The target is the tRNA-binding domain of the phenylalanine--tRNA ligase beta subunit from Porphyromonas gingivalis.

Target sequence: RGGLRGLVIGHVLTCEEHPNSDHLHITTVDVGADAPLQIVCGAPNVAAGQKVVVATVGTTLYHGEEEFAIKKSKIRGVESFGMICSEVEIGVGSSNDGTIVLPSDAPVGMPAA

Starting nanobody binder, numbered sequentially along the chain: EVQLVESGGGLVQPGGSLTLSCAASGFSIIYANLAWYRQAPGKKRELVAFITHLGRTSYMDSVKGRFTISRDNAKNSVYLQMNSLRAEDTAVYYCAADSYVLTDESWGQGTLVTVSS

This is the structural model for those sequences.
């Protein structure tokens, strides 16, 4: 219920190291909107060129019976306008080792059903 | 209401161990990056240990090999295992979180660790 609603396919345009953490990257991600989103990502496998699953601001995620909305946030002092998701974070698998990487032909901006 | 509550501080002899706990409420830590900071009297607050929402860890140089940060998402808690404690580890220790489901970073009130004979 409410499962994957609000999740969209994004295309990582840039991926740079976070100035304040070795394990975080600052990305820009095209989600089919007027401008790409800046998203701070902690996945070790994130790289420019990837197709990913993005929870944009306002997306509701579920853990058990609880629900949580994605907000404009600051991650180690850098603004993030969404989350690039792992399998565990969206409930489609058991992997929390990194971000979901979709096939290269995945259509940017479309729902990640 | 977003809260972080630390516990486990106390007096310990040099070479001893303590486990600090931080319980979160009002949000799930599953989407959060978590940190332990410390502040000794007369010194600036410093980042001691950090764990990402995906479980990747980092430590300040002086605690590497002695301290371990961990998270238990099912208990909505983060921990700092402190071994081989030294006098210079004496400080108030703070738990902090930032998260994709929080607009602002959240902080606990701190727990005092004293390492002394």

Binding was never measured; every structure and outcome here is a computed prediction.

Does H53->P/R56->G make the starting design a better binder in the predictions?

Result: No, a slightly worse one. Binder H53 hydrogen-bonds to target E89, whereas proline makes a backbone hydrogen bond to target N96. Glycine gives up binder R56's hydrogen bond to target H23 and its packing against H23 and P44. Neither edit can be singled out as the cause. The starting design remains the incumbent, the best design so far and the parent of the next mutant.

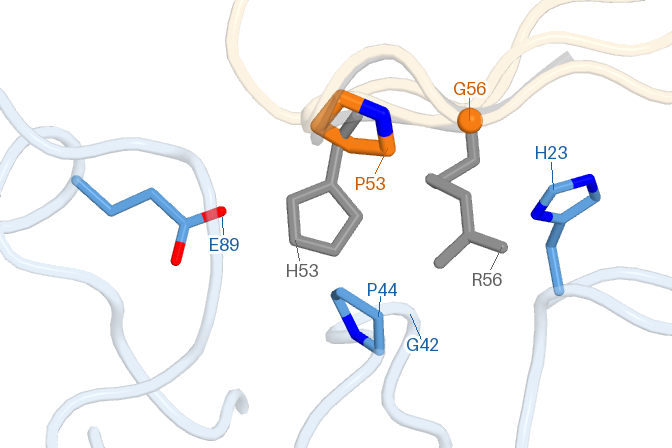
H53->P/R56->G near target H23, P44 and E89, with old side chains gray, new ones orange and target residues blue. Dashes in these pictures mark polar contacts in a single prediction; the text follows the consensus of the predictions, so the two can differ.

If we introduce N33->F, should we expect the binder to improve?

Result: Yes, improvement is expected. In the binder's CDR1 loop, N33 only grazes target I75, while phenylalanine rests against both L24 and I75. The larger, nonpolar ring probably covers these hydrophobic side chains as a small polar amide cannot. This mutant becomes the incumbent.

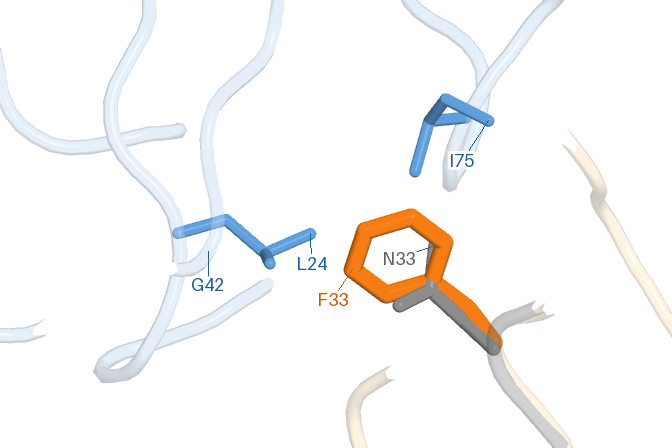
N33->F beside target L24, G42 and I75.

Could F50->D/R56->N cost the binder some of its grip on the target?

Result: No, the predicted grip stays about as before. Aspartate at binder position 50 forms a salt bridge with target R76, but the old ring's contact with target L24 disappears, as does binder Y37's hydrogen bond to R76. Asparagine at 56 keeps target P44 and lets go of H23. Gains and losses may simply cancel, and the incumbent stays.

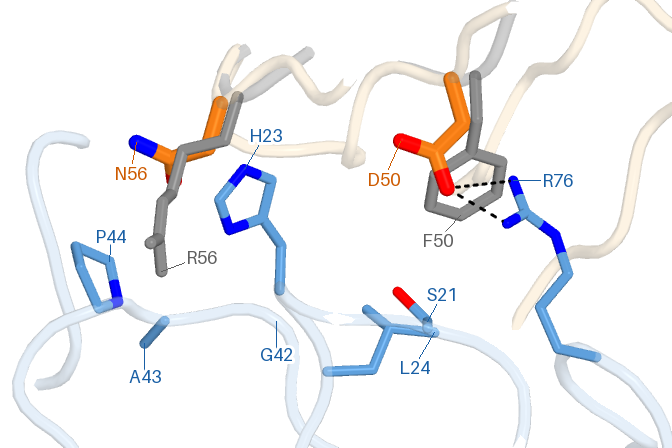
F50->D/R56->N with target H23, L24, P44 and R76.

How does binding shift, if at all, with the L54->Y/R56->G/S58->N mutant?

Result: It is predicted to shift slightly upward. Binder L54 touches target A43 and N96; tyrosine keeps both and spreads onto G42, P44, S86, D97 and G98. Binder S58 merely brushes target H23, whereas asparagine hydrogen-bonds to target S21 and D22. These gains plausibly outweigh the packing on target H23 and P44 lost with R56. All three edits pass together into the new incumbent.

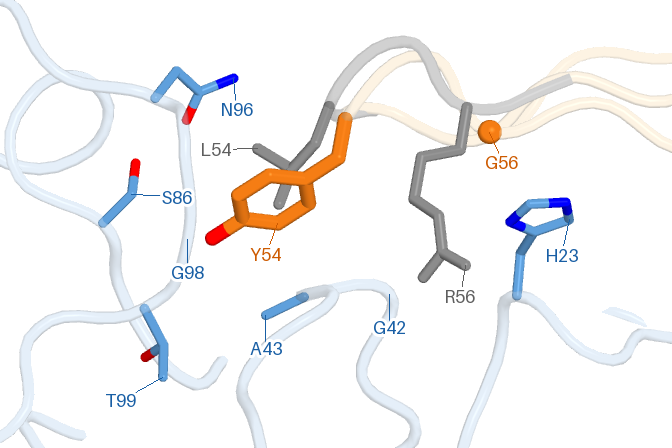
L54->Y/R56->G among target H23, G42, A43, S86, N96 and G98.

Is Y54->F/T103->S bad news for binding?

Result: No, the prediction is good news. Phenylalanine covers the same target residues as tyrosine, and serine, like threonine, only skims target K71 to K74. Binder N58 adds packing against target S21, but the contacts hardly explain the improvement. Possibly the tyrosine hydroxyl is costly to shield from water without a hydrogen-bonding partner. The incumbent takes on both edits.

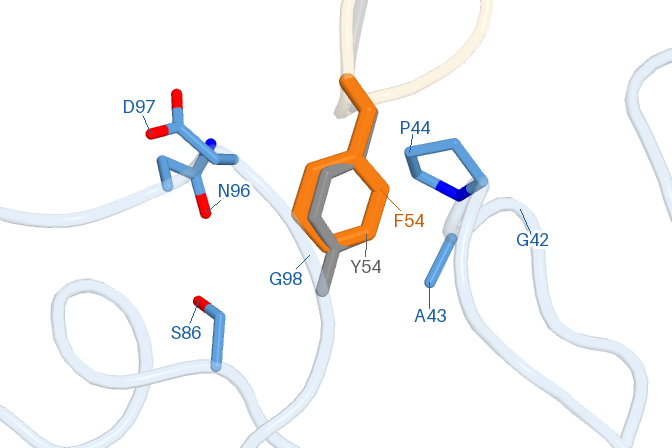
Y54->F against target G42 to P44, S86 and N96 to G98.

Does Y31->I/H53->Q/D98->I make this nanobody a better binder?

Result: No, it is predicted to be a far worse one. Isoleucine at 31 retains target F68, M83 and E89 but loses L61. Glutamine at 53 still hydrogen-bonds to target E89 and exchanges contact with G42 for a backbone bond to N96. Isoleucine at 98 keeps target I75 but loses K74 and aspartate's hydrogen bond to the R76 backbone; binder Y37's bond to R76 goes too. Losing these polar links and the tyrosine's reach may account for the drop, though no edit is isolated. The incumbent stands.

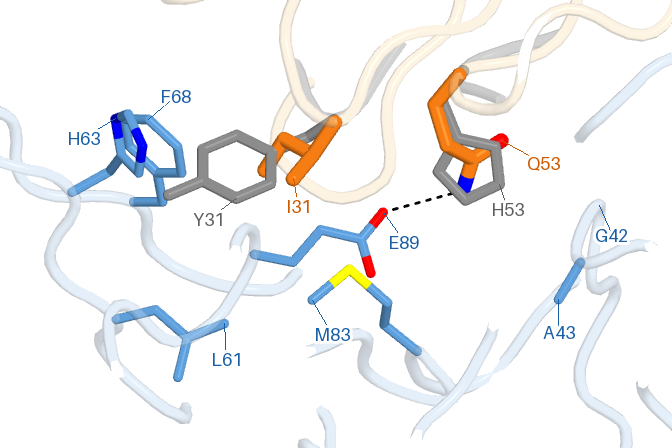
Y31->I/H53->Q near target G42, L61, F68, M83 and E89.

If we introduce F33->N/V101->T/S103->E, should we expect the binder to improve?

Result: No, expect a decline. Back as asparagine, binder residue 33 scarcely reaches target L24 and I75. Threonine at 101 preserves valine's contacts with target F68 and A69, and glutamate at 103 now leans on target K71. The missing ring is the likeliest cause, since adding it alone improves the prediction. The incumbent is kept.

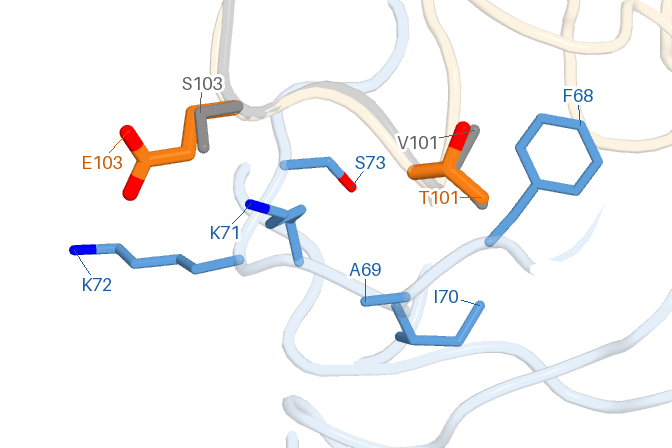
V101->T/S103->E alongside target F68, A69 and K71.

Could F54->N/V101->T weaken the binder's hold on the target?

Result: Yes, the modelled hold loosens. Asparagine at 54 hydrogen-bonds to target A43 and N96, but of the ring's broad packing only A43 remains. Threonine at 101 again keeps target F68 and A69. This suggests that new hydrogen bonds do not repay the lost coverage, although a cost from the more polar threonine cannot be excluded. Neither edit is retained.

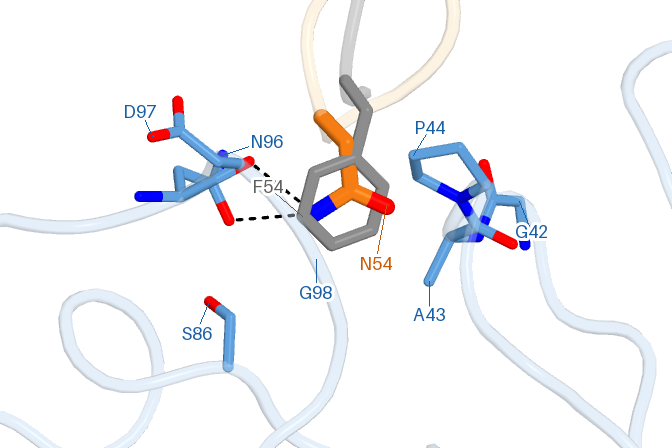
F54->N amid target G42, A43, P44 and N96.

Which way, if any, does binding move with Y100->M/V101->W?

Result: Predicted binding moves sharply downward. In the incumbent, binder Y100 hydrogen-bonds to the backbone of target V40, pairs backbone to backbone with K71 and lies against G82 and M83, while binder V101 meets target F68 and A69. The mutant cannot be placed reliably on the target, so its contacts are unknown. Methionine lacks tyrosine's ring and hydroxyl, and tryptophan may be too bulky; either could matter. The incumbent is unchanged.

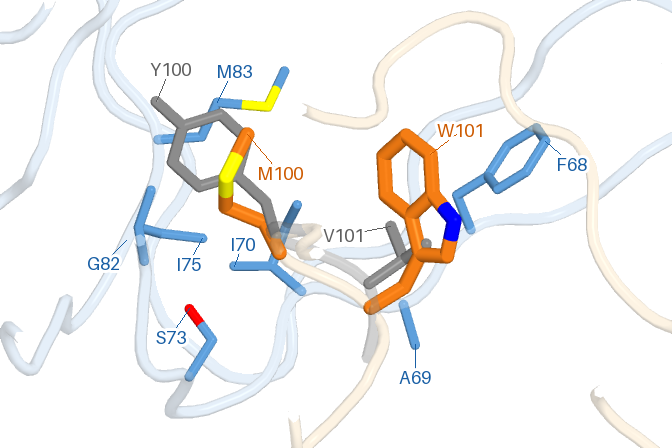
Y100->M/V101->W with target F68, A69, G82 and M83.

Would T57->R/S103->Q be bad news for the binder?

Result: No, the prediction is neither good nor bad. Binder residue 57 bonds to target H23 through its backbone, which arginine can do as well as threonine. Glutamine at 103, like serine, stays at the fringe of target K71 to K74. Neither side chain seems to contribute much, and the incumbent remains.

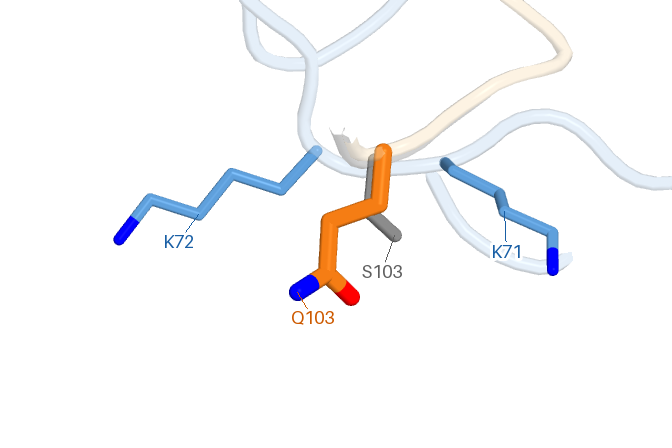
S103->Q near target K71 and K72.

Does T52->S/N58->S give a better binder?

Result: No, a worse one is predicted. Serine at 52 lacks threonine's methyl group and loses the packing against target L24. Serine at 58 loses asparagine's hydrogen bonds to target S21 and D22. Both smaller side chains appear to fall short of this target loop, though their shares of the loss are unknown. The incumbent keeps T52 and N58.

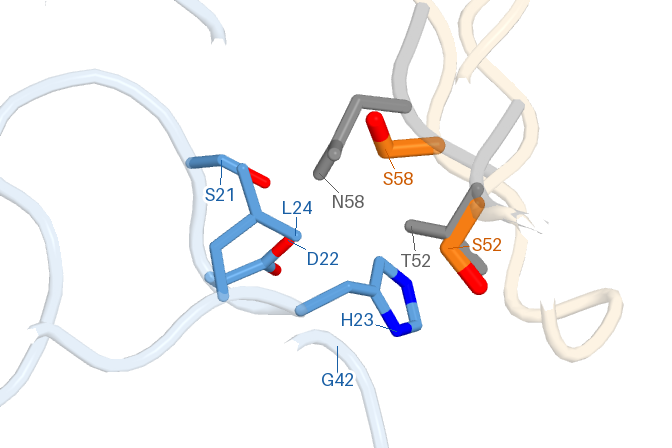
T52->S/N58->S beside target S21, D22, H23 and L24.

Should we expect improvement on introducing H53->Y/Y100->M?

Result: No, expect a steep decline. The edits replace the histidine that meets target G42 and E89 and the tyrosine that engages target V40, K71, G82 and M83. No trustworthy bound arrangement emerges, so there are no new contacts to compare. Both mutants carrying Y100->M fail this way, which casts suspicion on that edit without isolating it. The incumbent stays.

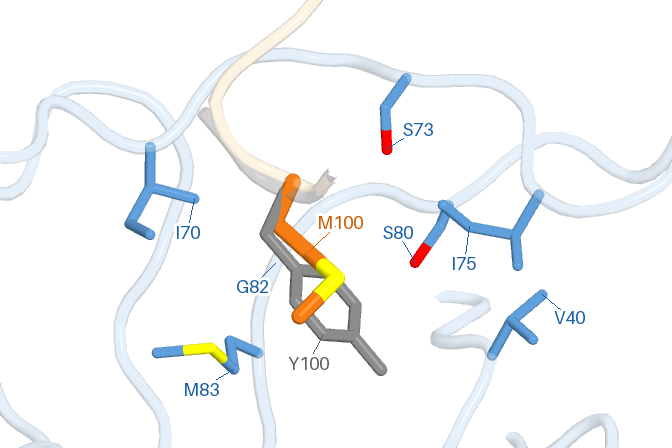
Y100->M among target V40, I75, G82 and M83.

Could S103->T cost the binder some of its grip?

Result: No, the computed grip is much the same. Either side chain makes only glancing contact with target K71 to K74, and the loss of binder N58's packing on target S21 has little apparent effect. Since undoing T103->S is neutral, the earlier gain from Y54->F/T103->S most likely belongs to the phenylalanine. The incumbent retains S103.

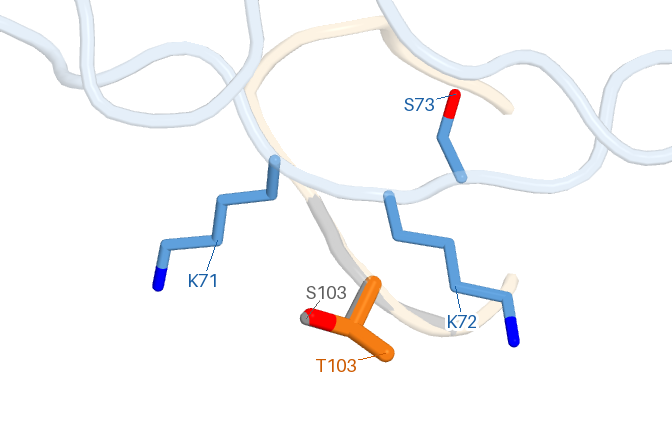
S103->T next to target K71, K72 and S73.

How does binding shift, if at all, with I30->T/H53->I/F54->H?

Result: No real shift is predicted. Threonine at 30 keeps the contact with target H63. Isoleucine at 53 trades target G42 and the E89 hydrogen bond for a backbone bond to N96. Histidine at 54 preserves much of phenylalanine's packing and hydrogen-bonds to the backbone of target G42 and A43, suggesting that another flat ring can serve here. The incumbent is not replaced.

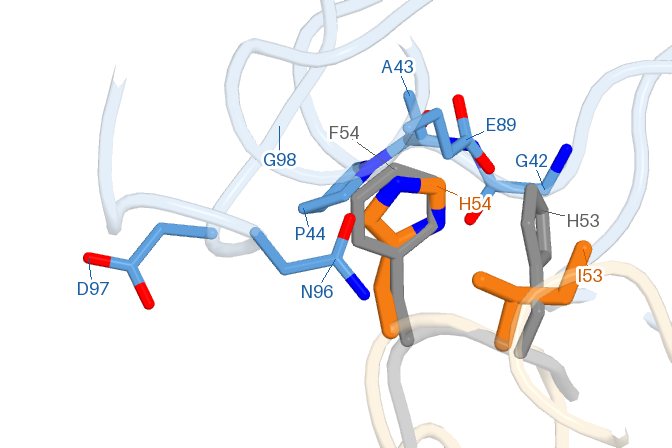
H53->I/F54->H with target G42, A43, E89 and N96.

The best design overall is the incumbent formed by Y54->F/T103->S. It differs from the start by N33->F/L54->F/R56->G/S58->N/T103->S and is predicted to bind far better, with a confidently modelled interface.

Final sequence: EVQLVESGGGLVQPGGSLTLSCAASGFSIIYAFLAWYRQAPGKKRELVAFITHFGGTNYMDSVKGRFTISRDNAKNSVYLQMNSLRAEDTAVYYCAADSYVLSDESWGQGTLVTVSS

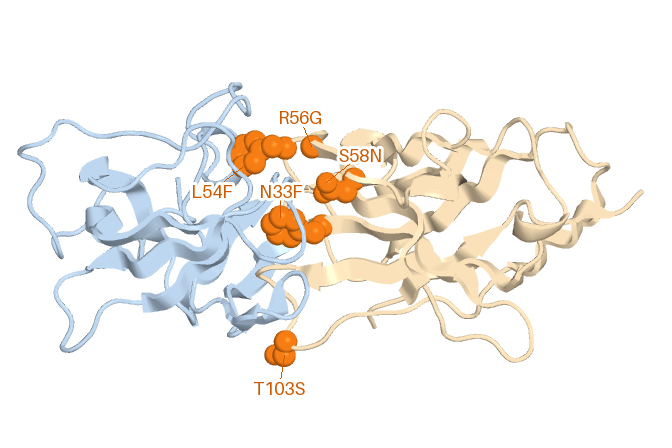
The final complex, with the target pale blue, the binder pale orange and side chains that differ from the start as orange spheres.

Against this target, the predictions favor phenylalanine at binder position 33, covering target L24 and I75, and a flat ring at 54, spanning target G42 to P44 and N96 to G98. Phenylalanine does better there than tyrosine, and histidine appears tolerated. They also favor keeping binder Y100 against target V40, K71 and M83, and binder Y31 on the hydrophobic patch of target L61, F68 and M83. Binder D98 and Y37 supply hydrogen bonds to target R76, while binder N58 and T52 engage the target's S21 to L24 loop, although support for these residues comes only from combined edits.

Binder positions 57 and 103 accept varied side chains, and 56 can do without arginine. The changes to avoid are asparagine in place of the rings at 33 or 54, shrinking 52 and 58 together and, above all, combinations that remove Y100 or replace Y31 and D98.